Engineer: The target is a DUF4402 domain-containing protein from Bacteroidota.

Target sequence: MMTRITTAVALFLLLSLAGRSQVSLTAQAYAEVMEALSATETSQMNFGRFSTLMNGGQVILSPSGERSSQGSVMLNGGFAQPGIFTVTGAPDASFTIQLPQGPALLMHQGSNKIMTVDGWASDPPAGNGNIILQQGQETVSIGATLQVGPIEDNPVGMYTGSFSLTFAYN

Starting minibinder: MSISEIYYEGKYRAYKIKSGDNYYLVLQDIDNSMNYVSVKYDKDDDIDEVIEEAKEELEEKLREEQ

Here is the predicted structure of the unmutated complex.
Amino acid sequence: MMTRITTAVALFLLLSLAGRSQVSLTAQAYAEVMEALSATETSQMNFGRFSTLMNGGQVILSPSGERSSQGSVMLNGGFAQPGIFTVTGAPDASFTIQLPQGPALLMHQGSNKIMTVDGWASDPPAGNGNIILQQGQETVSIGATLQVGPIEDNPVGMYTGSFSLTFAYN
Amino acid sequence: MSISEIYYEGKYRAYKIKSGDNYYLVLQDIDNSMNYVSVKYDKDDDIDEVIEEAKEELEEKLREEQ
Repeated sequence: MMTRITTAVALFLLLSLAGRSQVSLTAQAYAEVMEALSATETSQMNFGRFSTLMNGGQVILSPSGERSSQGSVMLNGGFAQPGIFTVTGAPDASFTIQLPQGPALLMHQGSNKIMTVDGWASDPPAGNGNIILQQGQETVSIGATLQVGPIEDNPVGMYTGSFSLTFAYN
Repeated sequence: MSISEIYYEGKYRAYKIKSGDNYYLVLQDIDNSMNYVSVKYDKDDDIDEVIEEAKEELEEKLREEQ
């Protein structure tokens, strides 16, 4: 038993040595430490108040805070506002915005019914690599489109949820 | 746009969402609504496989946040 194990280990080591076609090199590595990139939500996205008719529709909220509707949705005032974030980090560094990859959910507080949020937009635009932290700070505004179903799918009441953004240095 | 709820297990809730020409599966932790992922899929994909992909993505997201 011990002889077989010893022989197998020795053979494995010999095969490792014989089978090795190797190159060795000295490589360089670099790292840079930057001031941490951070963000604070300073305004929560709110689509305001609206009523739905038989077929539902959309509430469209721009990053500038302009609200409109499509389909069988009638806007009824309320305070609509974009999501607003203050991004801080290294002075004069540039960063990018990564918008949510798909729909977010708003949950009805009295049931398991949902609305979805998509059509994400930002100011500055998310594809823009020229967003500069002037004096280490920049404001990002987020708009989106709320998808509203008919009343049987979206009963009256408050709908709440969350979404994720990513900010990253260039 | 259409939404179909698919209750996967006692821990997760899943929704099939069609938005325009795109299909998404949204998998959400029942106990924390901020823990969710959206996975884009094709109309002819096997939904059970999409759900498993979403579970893996959500679990990875939670590990990275710990």

Analyst: All structures and outcomes here are computed predictions, untested by experiment.

Engineer: With binder mutations arginine 13 to glutamine and tyrosine 24 to methionine, is binding tightened or loosened?

Analyst: Neither strand residue has assignable contacts, since the starting design lacks a reliable pose. Loosened, the predictions say. The variant is also unplaced, so no contact explains why.

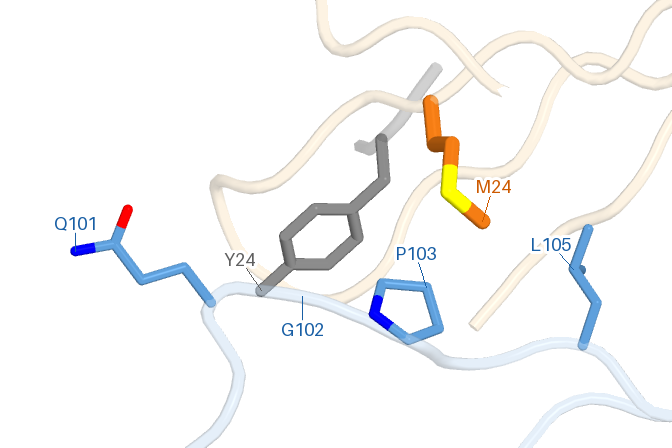
Tyrosine 24 to methionine, with the old side chain gray, the new orange, and target Gln101, Gly102, Pro103 and Leu105 blue. Each close-up shows one of several predicted models, with close polar atoms joined by dashes; the description keeps to bonds found in a majority of the models.

Engineer: Does changing tyrosine 24 to glutamate and loop serine 33 to methionine cost us anything?

Analyst: Their original contacts are unknown. Yes, predicted binding drops, again without a dependable pose to interpret. The starting design remains the template, our best so far.

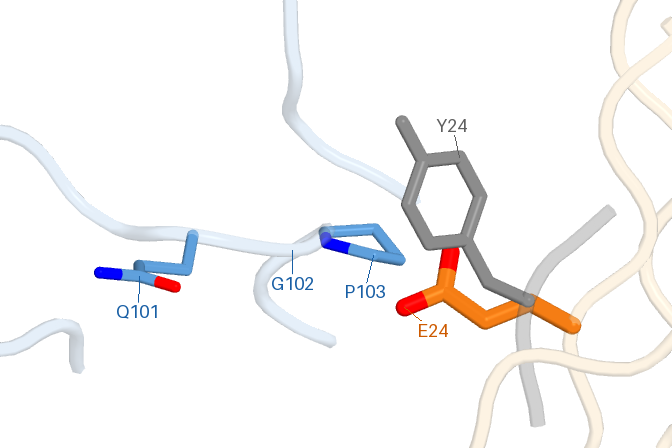
Tyrosine 24 to glutamate, beside target Gln101, Gly102 and Pro103.

Engineer: True or false: serine 33 to histidine, with serine 38 to asparagine in strand 4, would outperform the template.

Analyst: Neither serine has known partners. True, it is predicted to, and it becomes the template. His33 rests on target Met107 and hydrogen-bonds to Thr160, including its backbone. Asn38 meets target Gly102 and bonds to Pro103's backbone. These polar anchors may together settle the pose.

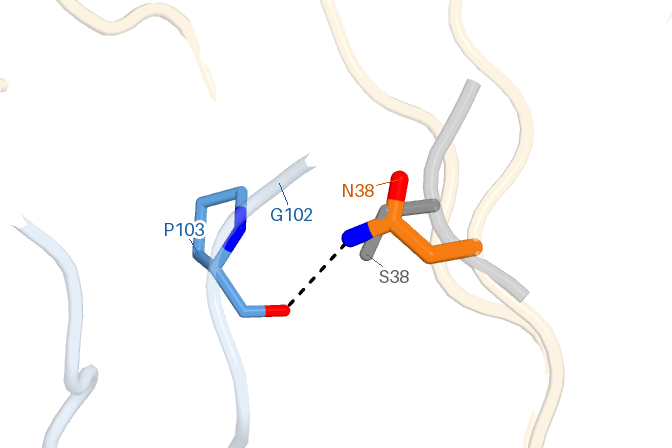
Serine 38 to asparagine, beside target Gly102 and Pro103.

Engineer: Do tyrosine 24 to proline and asparagine 38 to serine tighten or loosen binding?

Analyst: Both original residues engage target Gly102 and Pro103. Modelled binding loosens greatly, and the pose becomes uncertain. Proline lacks a backbone NH and may disrupt strand 3, while serine may be too short for asparagine's bond.

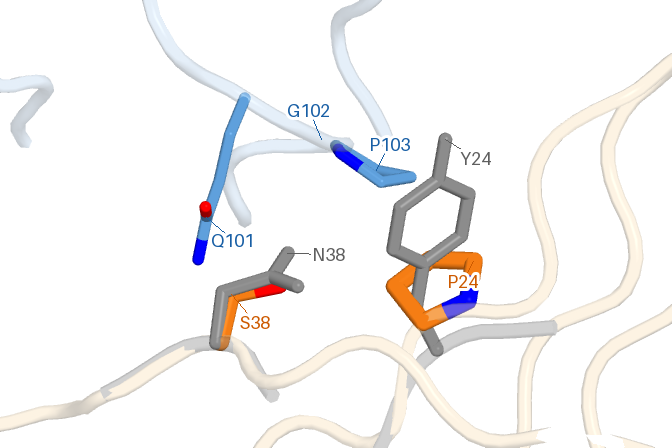
Tyrosine 24 to proline and asparagine 38 to serine, overlaid on the template's pose near target Gln101, Gly102 and Pro103.

Engineer: Is there a cost to valine 26 to asparagine, glutamine 28 to isoleucine and asparagine 38 to arginine?

Analyst: Val26 rests on target Leu105, Gln28 grazes Leu105 and Met107, and Asn38 holds Pro103's backbone. Yes, a large predicted cost, leaving no trustworthy pose. A polar group against leucine, or losing the backbone bond, could be responsible.

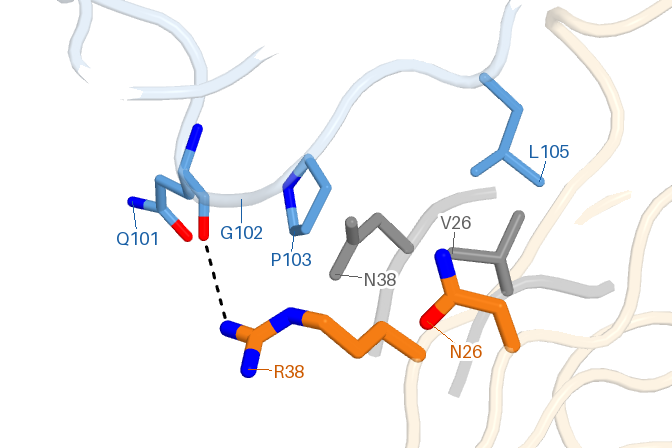
Asparagine 38 to arginine and valine 26 to asparagine, near target Gly102, Pro103 and Leu105.

Engineer: True or false: tyrosine 36 to leucine plus lysine 61 to alanine would beat the template.

Analyst: Tyr36, in strand 4, covers target Ala104 and hydrogen-bonds to Ser162's backbone; helical Lys61 only brushes target Ser164. False, it is expected to fall far short, with no clear placement. Leucine's inability to make that bond is a plausible cause.

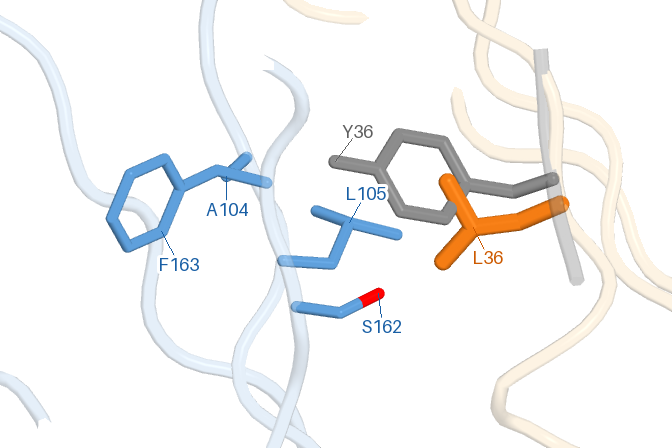
Tyrosine 36 to leucine, near target Ala104, Leu105 and Ser162.

Engineer: With tyrosine 24 to tryptophan and asparagine 38 to tryptophan, is binding tighter or looser?

Analyst: Both positions face the target's loop at Gly102 and Pro103. Much looser, by prediction, and the pose is unresolved. Two bulky rings may crowd that loop.

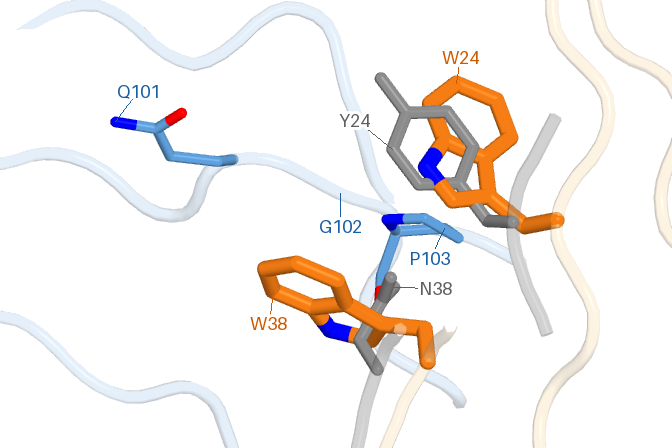
Asparagine 38 to tryptophan and tyrosine 24 to tryptophan, beside target Gln101, Gly102 and Pro103.

Engineer: Do glutamine 28 to methionine and methionine 34 to phenylalanine cost anything?

Analyst: Gln28 skims target Leu105 and Met107; loop residue Met34 lies along target Thr160, Gly161 and Ser162. No, predicted binding improves, and both carry forward. Met28 now presses against its two hydrophobic neighbors, which probably suit it better than glutamine. Phe34 keeps the old contacts, including a backbone bond to Ser162, though Asn38 leaves target Gly102.

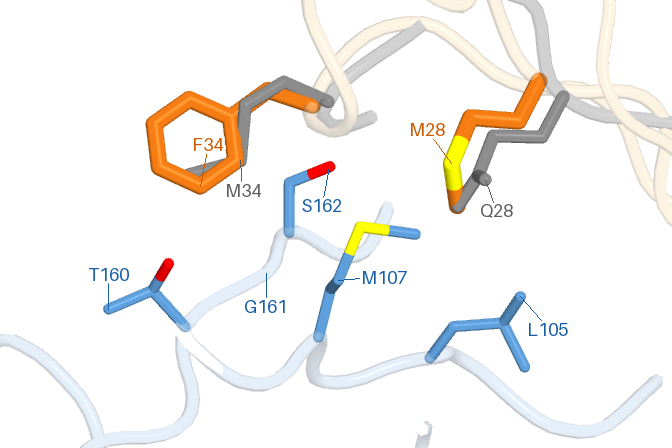
Methionine 34 to phenylalanine and glutamine 28 to methionine, near target Leu105, Met107, Thr160 and Ser162.

Engineer: True or false: reverting phenylalanine 34 to methionine and asparagine 38 to serine would outperform the template.

Analyst: Phe34 spans target Thr160 through Ser162, and Asn38 bonds to target Pro103. False, modelled binding is far weaker. Met34 retains only packing with Ser162, and Ser38 scarcely reaches the target. Other packing fades, though Ser19 gains a bond to target Asp118. Losing hydrogen bonds at both mutated sites probably hurts.

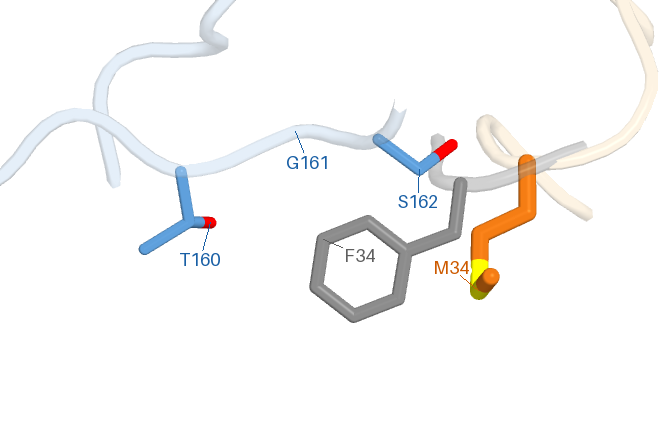
Phenylalanine 34 to methionine, beside target Thr160, Gly161 and Ser162.

Engineer: Do tyrosine 15 to phenylalanine, isoleucine 17 to valine and valine 26 to alanine tighten or loosen binding?

Analyst: In strand 2, Tyr15 contacts target Leu105, Met107, Ile114 and Asn112's backbone, and Ile17 meets Pro103. Val26 meets target Leu105. Predicted binding tightens greatly, giving a new template. Phe15 keeps Leu105 and Ile114, and the other two keep their partners. Binder Arg13 takes over the hydrogen bond to Asn112, while Ser19 bonds to target Asp118 and Tyr24 to Gln101's backbone. Smaller side chains may collectively let the sheet seat better.

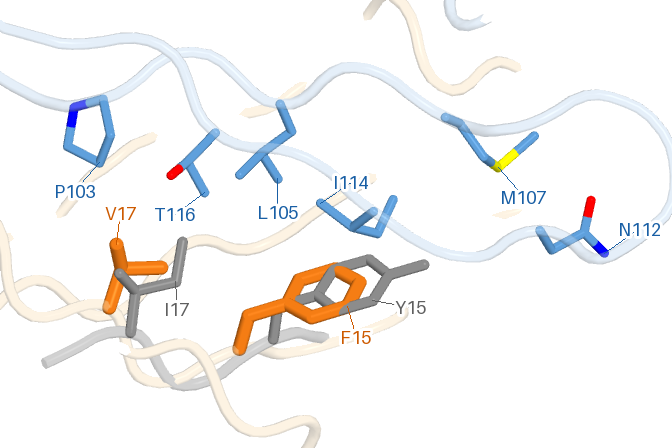
Tyrosine 15 to phenylalanine and isoleucine 17 to valine, near target Pro103, Leu105, Asn112 and Ile114.

Engineer: Do we lose anything with isoleucine 3 to valine and histidine 33 to isoleucine?

Analyst: Ile3, in strand 1, touches target Ile114 and Thr116; His33 holds target Met107 and Thr160. Yes, predicted binding falls sharply. Both replacements keep their packing, but the Thr160 hydrogen bonds vanish, as does Phe34's bond to target Ser162. Histidine's polar ring probably helps position this loop.

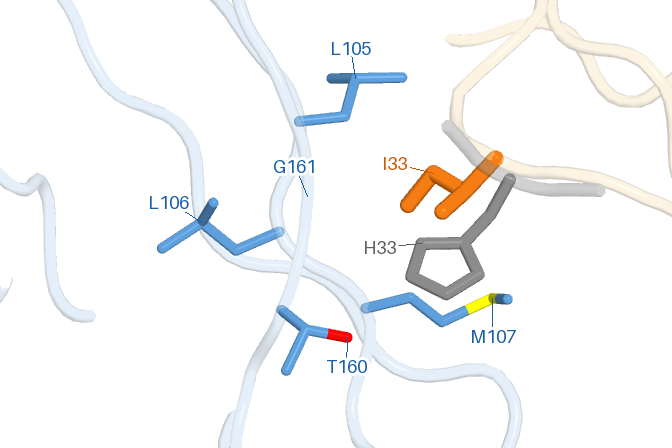
Histidine 33 to isoleucine, near target Met107, Thr160 and Gly161.

Engineer: True or false: methionine 1 to serine, serine 2 to asparagine and isoleucine 3 to leucine would beat the template.

Analyst: Met1 grazes target Gln147, Ser2 has no consistent partner, and Ile3 touches target Ile114 and Thr116. True, by prediction, and all three are kept. Ser1 makes no lasting contact, Leu3 retains Ile114, and Asn2 hydrogen-bonds to Thr116. That bond may help, alongside added packing from binder Val17 and Tyr36.

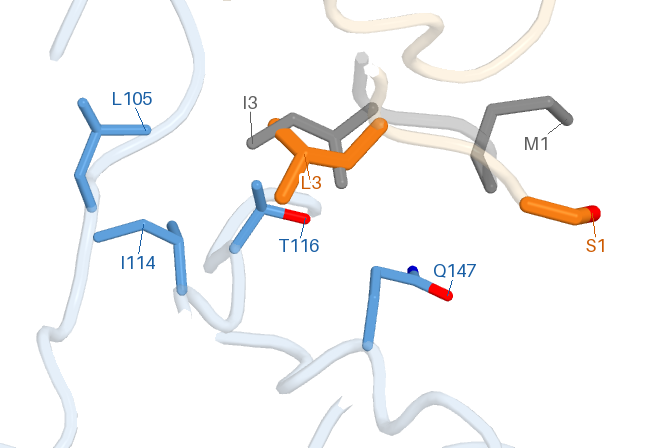
Isoleucine 3 to leucine and methionine 1 to serine, near target Ile114, Thr116 and Gln147.

Engineer: Is binding tightened or loosened by arginine 13 to lysine, valine 17 to threonine and serine 19 to aspartate?

Analyst: On the target, Arg13 bonds to Asn112's backbone, Val17 covers Pro103 and Thr116, and Ser19 bonds to Asp118. Greatly loosened, as modelled. Lys13 still bonds to Asn112, but Thr17 hardly reaches its partners. Asp19 meets Pro103 and sits near Asp118, where like charges probably repel.

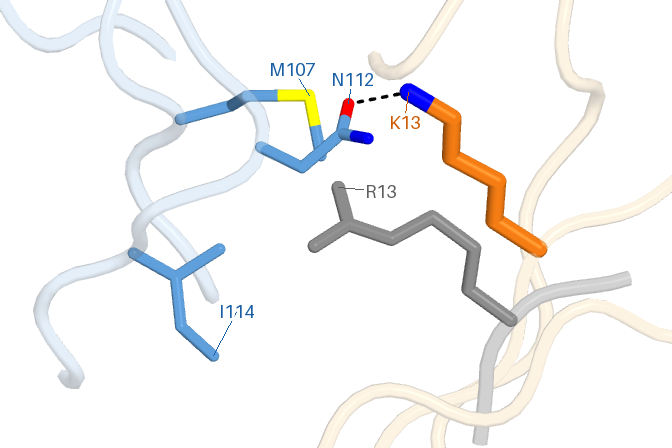
Arginine 13 to lysine, near target Met107, Asn112 and Ile114.

Engineer: Do phenylalanine 15 to histidine, serine 19 to leucine and methionine 28 to phenylalanine cost us binding?

Analyst: Phe15 and Met28 share target Leu105, Phe15 also touches Ile114, and Ser19 holds target Asp118. Yes, the predicted loss is large. Leu19 and Phe28 both pack more widely, but His15 leaves Leu105, and binder positions 2, 13 and 19 lose hydrogen bonds. Extra bulk apparently cannot replace those interactions.

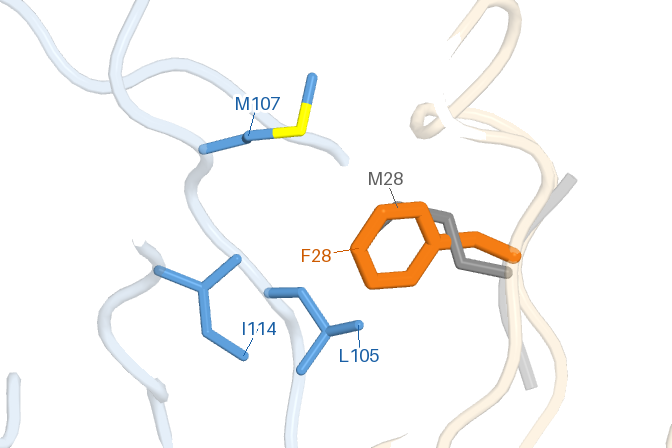
Methionine 28 to phenylalanine, near target Leu105, Met107 and Ile114.

Engineer: True or false: asparagine 2 to histidine with tyrosine 36 to methionine would outperform the template.

Analyst: Asn2 bonds to target Thr116; Tyr36 engages target Ala104, Leu105 and Ser162. False, it is expected to underperform. His2 finds no stable partner, and Met36 keeps only Ala104 and Leu105. The missing hydrogen bonds are the likely cost.

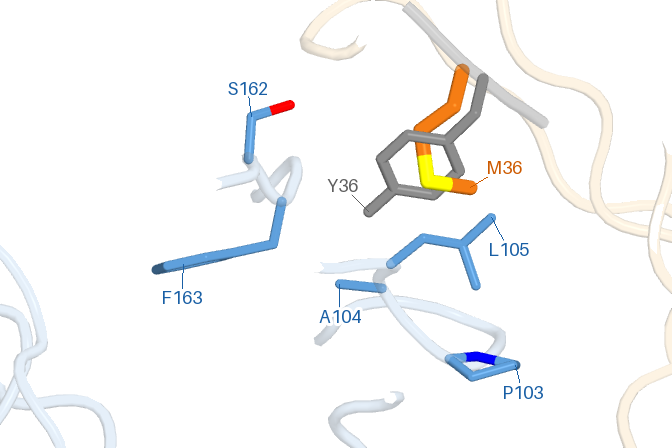
Tyrosine 36 to methionine, near target Ala104, Leu105 and Ser162.

Engineer: With valine 17 to tyrosine and asparagine 38 to methionine, does binding tighten or loosen?

Analyst: Val17 lies against target Pro103 and Thr116, Asn38 against Gly102 and Pro103. Computed binding loosens greatly. Tyr17 adds hydrogen bonds to target Thr116 and Asp118, and Met38 reaches target Leu105. However, the Pro103 backbone bond goes, as do Asn2's bond and Phe15's contact with Leu105. The new interactions may displace better ones.

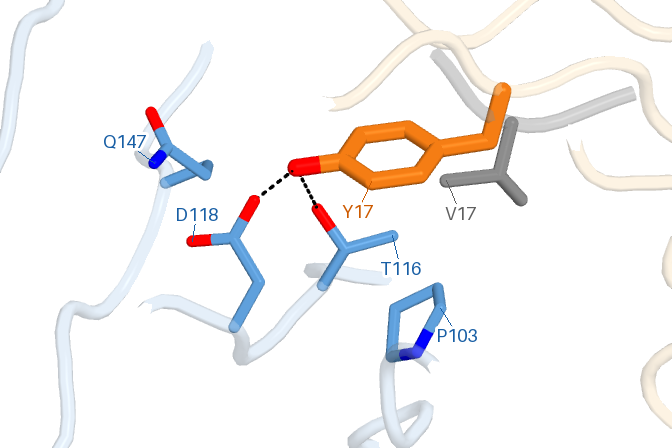
Valine 17 to tyrosine, near target Pro103, Thr116 and Asp118.

Engineer: Is there a cost to leucine 3 to valine, phenylalanine 15 to tyrosine and phenylalanine 34 to methionine?

Analyst: On the target, Leu3 touches Ile114, Phe15 touches Leu105 and Ile114, and Phe34 spans Thr160 through Ser162. No cost; predicted binding holds, and the template stays. Val3 and Met34 preserve their contacts, while Tyr15 leaves Leu105 and takes Arg13's bond to target Asn112. These conservative swaps seem to do equivalent work.

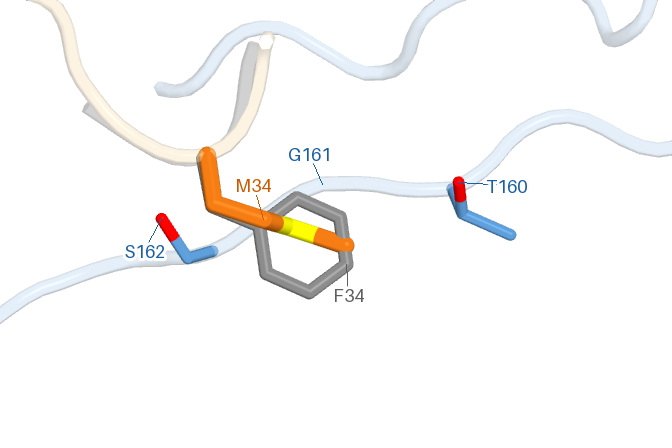
Phenylalanine 34 to methionine, beside target Thr160, Gly161 and Ser162.

Engineer: True or false: arginine 13 to lysine, serine 19 to aspartate and tyrosine 24 to alanine would beat the template.

Analyst: The originals hydrogen-bond to target Asn112, Asp118 and Gln101, respectively. False, predicted binding is far poorer, with no settled pose. Repulsion from Asp118 and removal of the tyrosine ring could both contribute.

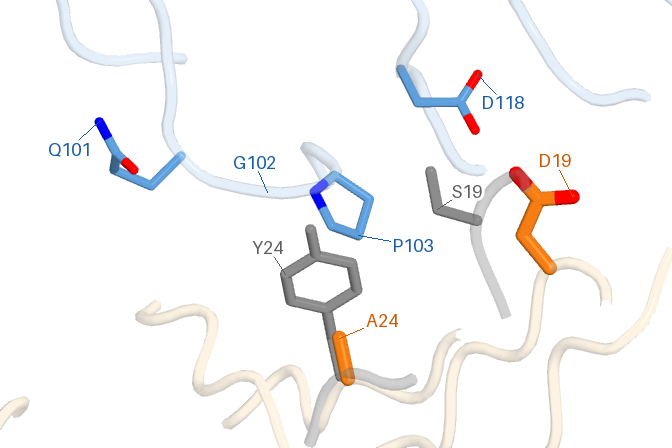
Tyrosine 24 to alanine and serine 19 to aspartate, overlaid on the template's pose near target Gln101, Pro103 and Asp118.

Engineer: Do arginine 13 to phenylalanine, phenylalanine 34 to tyrosine and tyrosine 36 to leucine tighten or loosen binding?

Analyst: Arg13 bonds to target Asn112, and both aromatics engage target Ser162. Modelled binding loosens greatly, and the binder shifts. Phe13 leans on Asn112, Tyr34 only brushes Ser162, and Leu36 has no persistent contact. Losing the anchors around Ser162 may let it slide.

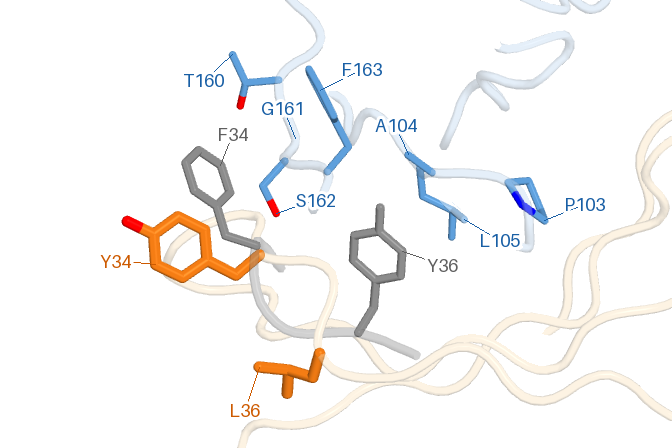
Tyrosine 36 to leucine and phenylalanine 34 to tyrosine, near target Ala104, Leu105, Thr160 and Ser162.

Engineer: Which design comes out best overall?

Analyst: The template that acquires Ser1, Asn2 and Leu3, on top of Phe15, Val17, Ala26, Met28, His33, Phe34 and Asn38. It is predicted to bind far better than the start, with a confidently modelled interface.

Its sequence: SNLSEIYYEGKYRAFKVKSGDNYYLALMDIDNHFNYVNVKYDKDDDIDEVIEEAKEELEEKLREEQ

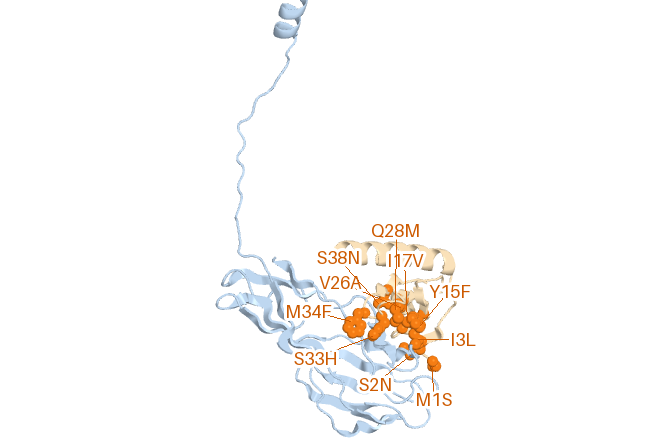
The whole final complex, with the target pale blue, the binder pale orange, and side chains differing from the start as orange spheres.

Engineer: What does this target want from a binder?

Analyst: The predictions favor a compact hydrophobic face bordered by hydrogen bonds, though grouped mutations leave individual contributions uncertain. Binder Leu3, Phe15, Val17, Ala26 and Met28 cover target Pro103, Leu105 and Ile114, with small nonpolar residues favored at 17 and 26.

Around them, binder His33 bonds to target Thr160, while Tyr24, Tyr36, Asn38 and Arg13 bond to the target's backbone at Gln101, Ser162, Pro103 and Asn112. Small, neutral polar residues at 2 and 19 suit target Thr116 and Asp118. Phenylalanine or methionine at 34 lies along target Thr160 through Ser162, and conservative swaps at 3 and 15 appear tolerable.

The predictions argue against negative charge near target Asp118, polar residues on the hydrophobic patch, bulk at 17 or 19, proline in strand 3, and trading the hydrogen bonds at 33, 36 or 38 for packing alone.